A tryptophan sat at the heart of this site, its broad indole ring on a helix just past a short acidic loop. It belonged to our target, a Rop-like protein from Pseudomonas, and the binder facing it was an antibody Fv. Every structure and outcome here was a computer prediction, and none was measured.

The target sequence was: MSLKSPTPNALAINEELLHLIQATAKAQTAWMTTVNHLEAACDDVWLARMWEVENLENQYRACQDHLFSYLKKTINL

The starting antibody was: VH: QVQLVQSGAEVKKPGASVKVSCKAFGYNFTTHSRHWVRQAPGQGLEWVGWIKISIGLKNYAQKFQGRVTMTRDTSISTAYMELSRLRSDDTAVYYCARQESVEKPLDIWGQGTMVTVSS VL: DIQMTQSPSSVSASVGDRVTIACRASESISKYLNWYQQRPGKAPQLLIYAASKLQSGVPSRFSGSGSGTDFTLTINSLQPEDFATYYCQQFYSRTHTFGGGTKLEIK

Structure prediction before any mutation:
């Protein structure tokens, strides 16, 4: 490794970091879009909508966890 | 151990407000919903409302619309129910309960908070 | 709000008896109905969820059935600890509703 490489604590934008940020943002948008439609949901679909909200929330949390884990490793925490 | 611990008993005058707290232990507070259920002495269970902790979405039983407010403070893992313009028929034990997931029931209940409204 | 009607409001029975408790919804709630047990002075405890699924740790003498508007809780071979009040609760709509309760007493 050349001496020009970033220090262990330096954060560099690369393809993987960009993908993780984009995946997290996309998951957040999907989750919030579904939440915004809950008030319009009829009672006969309310529970199915809540299932979808819960599932998308879990996907967002998983993306956050993945991104956080990547950042911790990258900045040597 | 998963548990919900509620604030202590309250004695109030008609027209006042009461705010009951419900602190969560042993699980991720933000991944579940919190329900409030009351029981007047010698009477059945009455659902008051619900809050989804992560997004703050709330639904209240029709009879409490306009008098109840449910909030949370995620920094201390605590949910709150505030009931205003109290009257004597609001005298009850108020329970908080956790909904495990959208298809699941109220699996963990707090110990209850007695609210007495008397002149 | 969906109305839930329980019947009977009370029942007297002996240890070893079979008891059934009914719960009717004012409109279809599919299978989204829970049953809770409440012993005197205690918070309610879950028995059955989604009409027929037994909660972990609940004795197999408890069973639930039904869908749509009509639901039944059955207790086979009553034990002394089963004398309590039982509540149904719908969780189909955005507002939840309990039934009025059924008190099970020692005869």
């Amino acid at each position: 490794m050349s001496l020009k490489s970033p220090t262990p604590n330096a954060l560099a934008i690369n393809e993987e970091l960009l993908h993780l940020i984009q995946a997290t943002a996309k998951a957040q948008t999907a989750w919030m879009t579904t939440v915004n439609h809950l008030e319009a949901a009829c009672d006969d679909v309310w529970l199915a909508r809540m299932w979808e909200v819960e599932n998308l929330e879990n996907q967002y949390r998983a993306c956050q966890d993945h991104l956080f884990s990547y950042l911790k490793k990258t900045i040597n925490l | 151990q998963v548990q919900l611990v509620q604030s202590g008993a309250e004695v109030k005058k008609p027209g006042a407000s009461v705010k009951v707290s419900c602190k969560a232990f042993g699980y991720n507070f933000t991944t579940h919903s919190r329900h409030w259920v009351r029981q007047a002495p010698g009477q059945g269970l009455e659902w008051v409302g619900w809050i989804k902790i992560s997004i703050g979405l709330k639904n209240y039983a029709q009879k409490f619309q306009g008098r109840v407010t449910m909030t949370r403070d995620t920094s201390i893992s605590t949910a709150y129910m505030e009931l205003s313009r109290l009257r004597s028929d609001d005298t009850a034990v108020y329970y908080c309960a956790r909904q495990e997931s959208v298809e699941k029931p109220l699996d963990i209940w707090g110990q209850g908070t007695m609210v007495t409204v008397s002149s | 709000d969906i109305q839930m009607t329980q019947s009977p409001s009370s029942v007297s029975a002996s240890v070893g008896d079979r008891v059934t408790i009914a719960c009717r919804a004012s409109e279809s709630i599919s299978k989204y109905l829970n049953w809770y047990q409440q012993r005197p002075g205690k918070a309610p405890q879950l028995l059955i969820y989604a009409a027929s699924k037994l909660q972990s740790g609940v004795p197999s003498r408890f069973s639930g059935s039904g869908s749509g508007t009509d639901f039944t809780l059955t207790i086979n071979s009553l034990q002394p600890e089963d004398f309590a009040t039982y509540y149904c609760q719908q969780f189909y709509s955005r507002t939840h509703t309990f039934g009025g309760g059924t008190k099970l007493e020692i005869k």

Numbering ran sequentially along each chain, not by an antibody scheme. That tryptophan, target W46, formed a hydrophobic patch with L47, M50 and W51. At one end lay the target's loop aspartates D43 and D44, at the other its E54, E57 and R61, and on the neighbouring helix its W31, V35 and L38.

At the start, heavy-chain W50 and V102 covered the patch, heavy-chain I55 and L57 met the neighbouring helix, and light-chain R94 reached the loop. Each mutant was built on the best design so far, which I call the baseline, and compared with it.

The first mutant was heavy-chain T30W with light-chain F91Y+R94N, and the prediction was weaker binding. Light-chain R94 had formed a salt bridge with target D43 and a hydrogen bond to the A41 backbone, whereas the short, neutral asparagine kept only the contact with W46. Heavy-chain W30 also gave up threonine's hydrogen bonding to target R61. Either loss could have contributed.

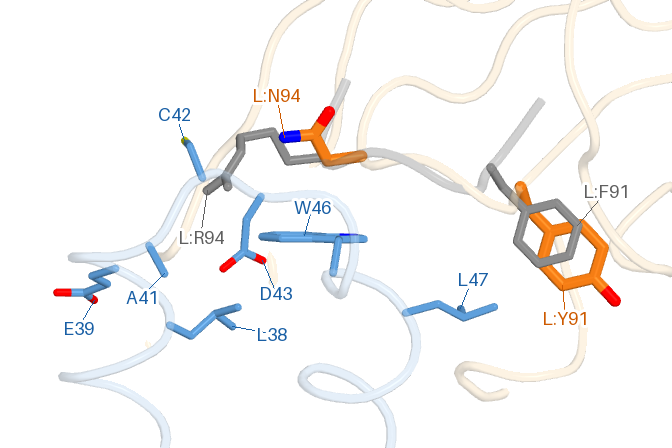
Light-chain F91Y+R94N is shown near target A41, D43, W46 and L47, with old side chains gray, new ones orange and target residues blue. Dashes in these pictures mark polar contacts in a single prediction; the description keeps to bonds found in a majority of the models.

In terms of predicted binding, light-chain Y92K was an improvement over the baseline. This CDR-L3 tyrosine had hydrogen-bonded to the backbone of target D44, while lysine only grazed D43, D44, W46 and L47. The contacts did not explain the gain, though a positive charge near the aspartates may have helped in this background. The swap was carried forward.

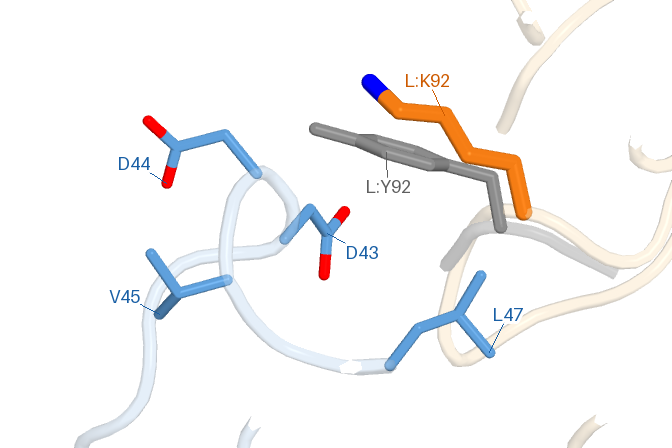
Light-chain Y92K is shown beside target D43, D44, V45 and L47.

The next swap was light-chain F91Y alone, and the computed verdict was roughly neutral for binding. Either ring only brushed target L47, so the added hydroxyl apparently had little to offer. Heavy-chain L57 picked up a contact with target W46, but the baseline stayed.

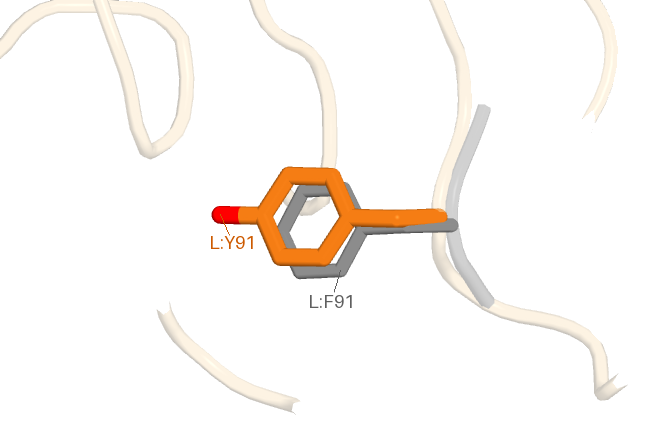
Light-chain F91Y is shown with no target residue close enough to draw.

When heavy-chain S101G+E103A and light-chain K92Q+S93K were introduced, predicted binding declined. Heavy-chain A103 touched target L47 as well as W51, and light-chain K93 settled against target D43. However, light-chain position 92 lost its faint contact with the aspartates, and heavy-chain K52 left target M50. Glycine may also have loosened CDR-H3, but no single cause was isolated.

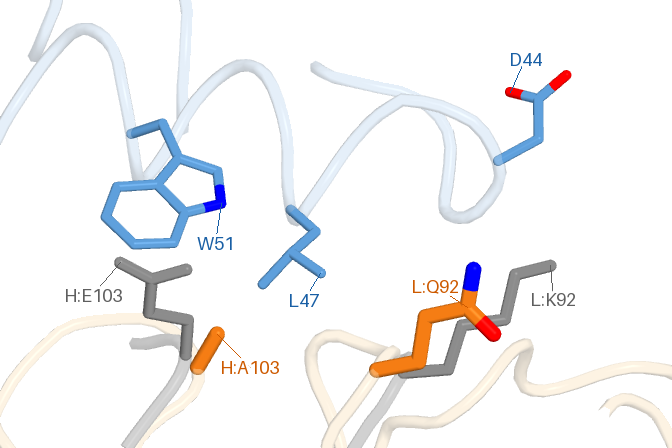
Heavy-chain E103A and light-chain K92Q are shown with target D44, L47 and W51.

The mutant bearing heavy-chain T30I+R34T+E103L and light-chain F91Y was predicted to engage the target more tightly than the baseline did. Heavy-chain E103 had rested on target W51, and leucine covered both L47 and W51, plausibly a better match for that greasy surface. Heavy-chain I30 surrendered the hydrogen bonding to target R61, heavy-chain T34 made no steady contact, and heavy-chain K52 moved its salt bridge from target E57 to E54. The four swaps shared the credit and entered the baseline together.

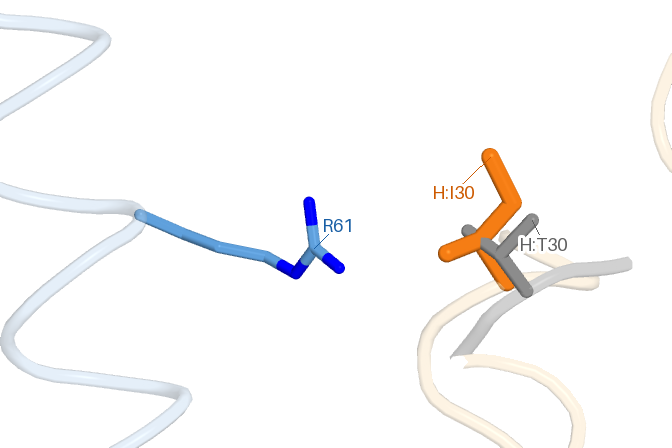
Heavy-chain T30I is shown beside target R61.

On the next prediction, heavy-chain L57M made binding about the same. Methionine leaned on target L38 just as this CDR-H2 leucine had, one medium hydrophobic side chain standing in for another. The baseline kept leucine.

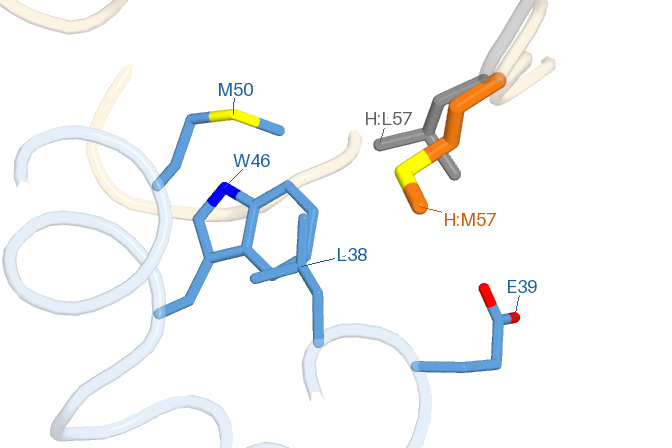
Heavy-chain L57M is shown with target L38, E39, W46 and M50.

For modelled binding, heavy-chain I30Y+L57F+S101K was neither a gain nor a loss. Tyrosine hydrogen-bonded to target R61, phenylalanine spread from target L38 onto E39 and W46, and lysine traded serine's hydrogen bond with target E54 for one with N58. A broader footprint did not make a better design, and these swaps were dropped.

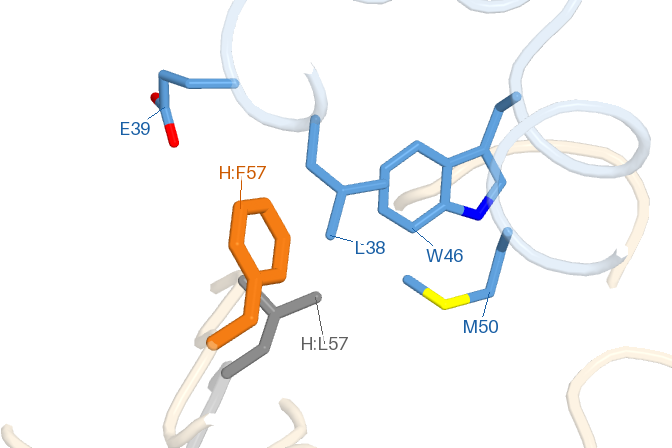
Heavy-chain L57F is shown with target L38, E39, W46 and M50.

Then came heavy-chain K52M+S54L with light-chain S93W+R94K, and the computed verdict was strongly destabilizing for binding. The antibody could no longer be placed reliably, so there were no new contacts to read. Heavy-chain K52 and S54 had made polar bonds to target E54 and E57, which hydrophobic side chains could not reproduce. Lysine at light-chain 94 kept the charge but lacked arginine's branched hydrogen-bonding group. Any of these changes might have mattered.

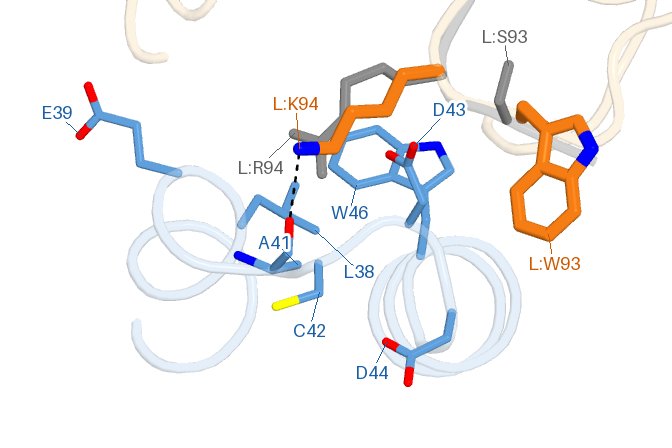
Light-chain S93W+R94K is shown near target A41, D43, D44 and W46.

With heavy-chain I30T+L103E and light-chain Y91F+K92Y put into the baseline, modelled binding fell. These swaps restored the starting sequence everywhere but heavy-chain 34. The returning glutamate kept target W51 but lost L47, and the tyrosine lacked the hydrogen bond that lysine had by then formed with the target D43 backbone. Heavy-chain R34T alone, it seemed, could not account for the progress.

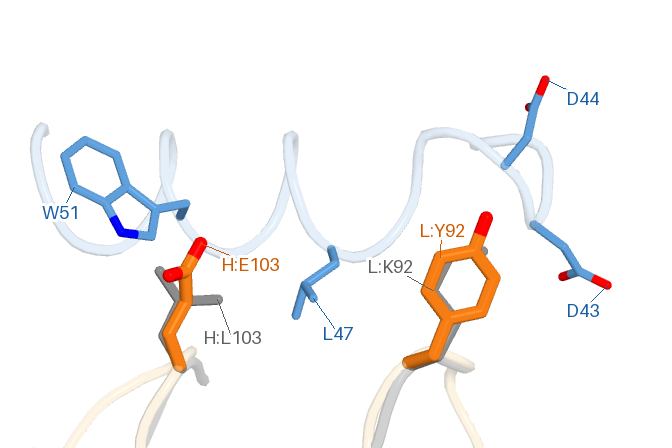
Light-chain K92Y and heavy-chain L103E are shown with target D43, D44, L47 and W51.

The antibody carrying heavy-chain V102G+L103I and light-chain Y91G+R94Q was expected to hold the target far less tightly. No trustworthy complex emerged. Heavy-chain V102 had nestled among target L47, M50, W51 and E54, a space glycine could not fill, and glutamine could not replace the arginine's salt bridge to target D43. The patch and the loop may thus have lost their partners together.

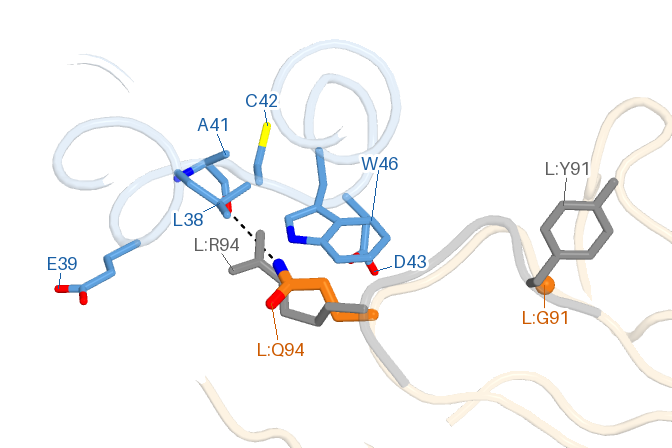
Light-chain Y91G+R94Q is shown near target E39, A41, D43 and W46.

Heavy-chain K52T+S54A+V102Y with light-chain R94F made binding far weaker, on this prediction. Again the binding geometry was uncertain. The swaps removed side chains that had bonded to target E54, E57 and D43, and tyrosine may have been too bulky for the valine's niche.

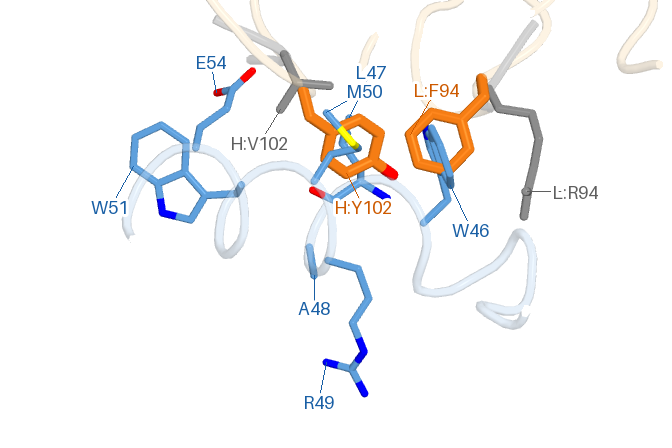
Light-chain R94F and heavy-chain V102Y are laid onto the earlier design's pose, with target W46, L47, M50, W51 and E54.

As for computed binding, light-chain K92Y alone was neither a step forward nor a step back. A hydrogen bond to the backbone of target D43 gave way to one with D44. Lysine stayed, though its earlier advantage seemed to depend on the surrounding sequence.

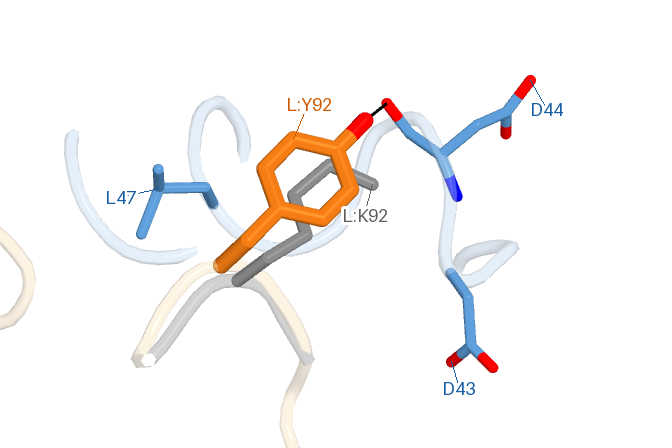
Light-chain K92Y is shown beside target D43, D44 and L47.

For heavy-chain H32S+G56N+L57M, the predicted verdict was stabilizing for binding. Heavy-chain positions 32 and 56 had no steady target contact before or after, and methionine simply kept target L38, while heavy-chain T31 came to rest on target R61. Since L57M alone had been neutral, the other swaps or the combination may have adjusted the loops, though the contacts left this open. This mutant became the baseline.

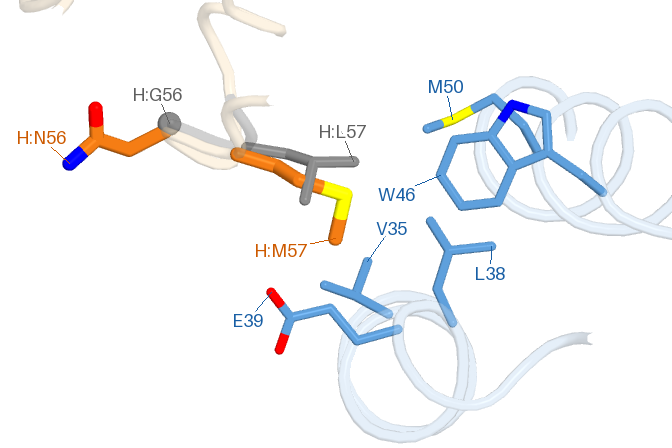
Heavy-chain G56N+L57M is shown with target V35, L38, E39, W46 and M50.

When heavy-chain I55F+V102R and light-chain K92W+S93V went in, predicted binding dropped steeply. The mutant had no dependable placement on the target. Heavy-chain I55 had fitted against target W31 and V35, where phenylalanine might have been crowded, and arginine brought length and charge to the valine's largely hydrophobic seat. Neither suspicion was tested alone.

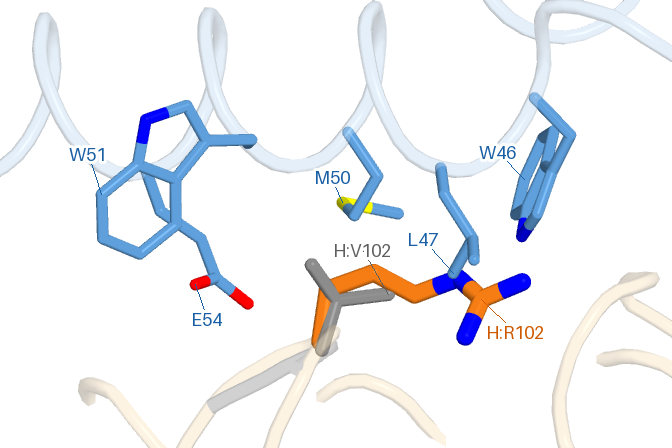
Heavy-chain V102R is laid onto the earlier design's pose, with target W46, L47, M50, W51 and E54.

The mutant with heavy-chain I30L+S54T and light-chain Y32E engaged the target less tightly in the model. Its contacts gave no clear reason: leucine remained peripheral, threonine kept target W31 and E57 while adding a hydrogen bond to R61, and glutamate still touched target L47. Perhaps a carboxylate suited that leucine, near an acidic loop, less well than the CDR-L1 aromatic ring had.

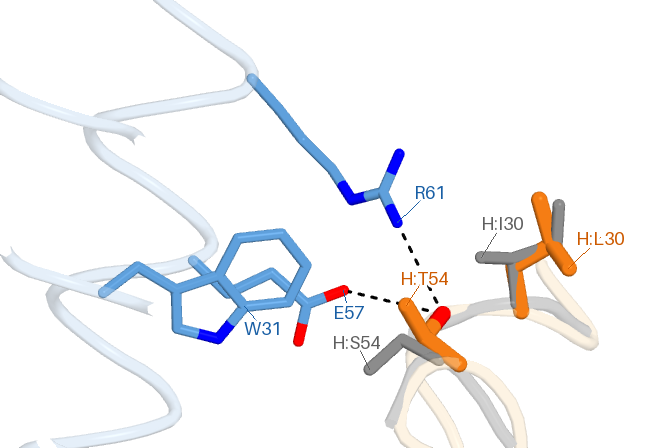
Heavy-chain I30L+S54T is shown with target W31, E57 and R61.

Light-chain K92Y returned on this newer baseline, and predicted binding was essentially no different. Both side chains merely skimmed target D43, D44, W46 and L47, as one might expect of a tolerant edge position. Lysine remained.

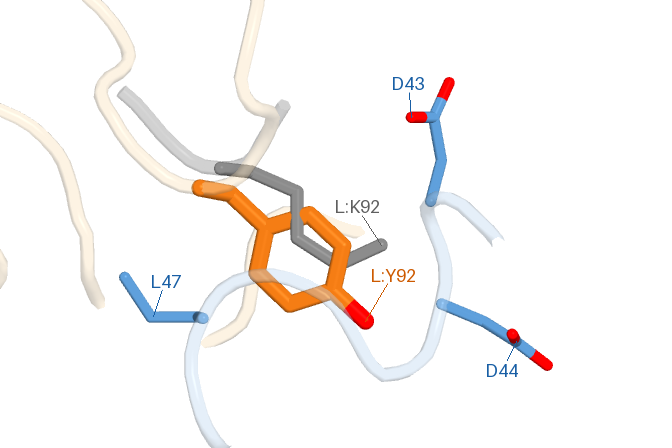
Light-chain K92Y is shown with target D43, D44 and L47.

In terms of predicted binding, light-chain R94F alone was a step backward. Arginine had lain against target W46, salt-bridged D43 and hydrogen-bonded to the backbones of E39 and A41. Phenylalanine touched target W46 and D43 but made none of those polar bonds. This lone swap suggested that covering the tryptophan was only part of the arginine's job.

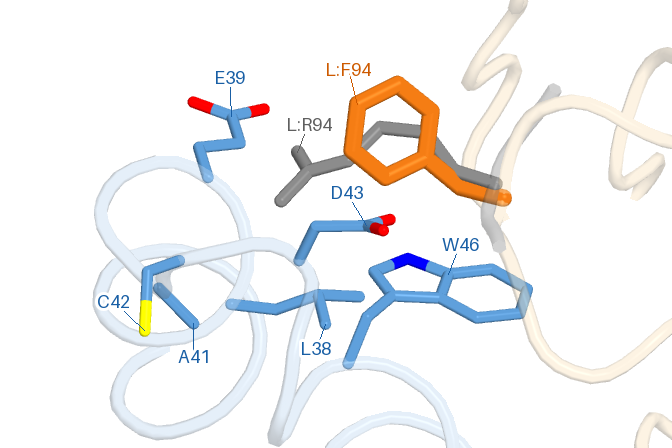
Light-chain R94F is shown with target E39, A41, D43 and W46.

For heavy-chain M57W+L103F with light-chain R94F, the computed verdict was destabilizing for binding. Tryptophan reached target M50 as well as L38, and heavy-chain F103 retained target L47 and W51. The arginine's polar bonds were missing again, and the extra aromatic surface apparently did not compensate.

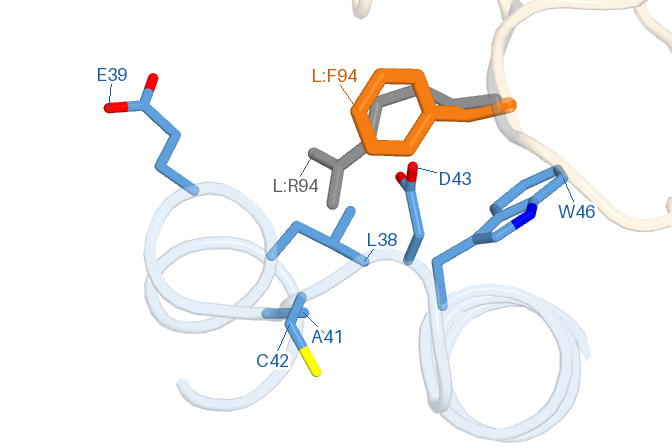
Light-chain R94F is shown near target L38, E39, A41, D43 and W46.

The best design overall, predicted to bind far better than the start, carried heavy-chain T30I+H32S+R34T+G56N+L57M+E103L and light-chain F91Y+Y92K.

Its sequence was: VH: QVQLVQSGAEVKKPGASVKVSCKAFGYNFITSSTHWVRQAPGQGLEWVGWIKISINMKNYAQKFQGRVTMTRDTSISTAYMELSRLRSDDTAVYYCARQESVLKPLDIWGQGTMVTVSS VL: DIQMTQSPSSVSASVGDRVTIACRASESISKYLNWYQQRPGKAPQLLIYAASKLQSGVPSRFSGSGSGTDFTLTINSLQPEDFATYYCQQYKSRTHTFGGGTKLEIK

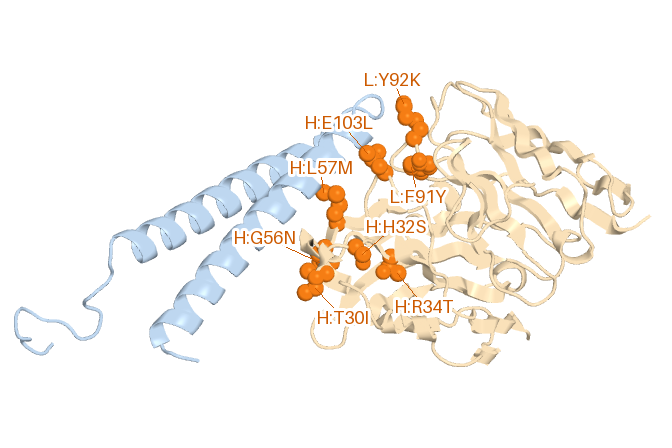
The whole final complex is shown with the target pale blue, the binder pale orange and side chains that differ from the start as orange spheres.

So what did this target want? The predictions favored arginine at light-chain 94, lying on target W46 and bonding into the acidic loop. Over target L47, M50 and W51 they favored a compact valine at heavy-chain 102, leucine at heavy-chain 103 and tyrosine at light-chain 32. They also favored keeping polar heavy-chain K52 and S54 opposite target E54 and E57, and hydrophobic heavy-chain 55 and 57 against target W31, V35 and L38. Of these preferences, only the arginine was established by a single swap.

Heavy-chain 30 and 57 and light-chain 92 allowed some variety. What the predictions argued against was replacing that arginine, along with combinations that emptied or overfilled the valine's niche, stripped the target's glutamates of their partners or laid charge on the hydrophobic patch.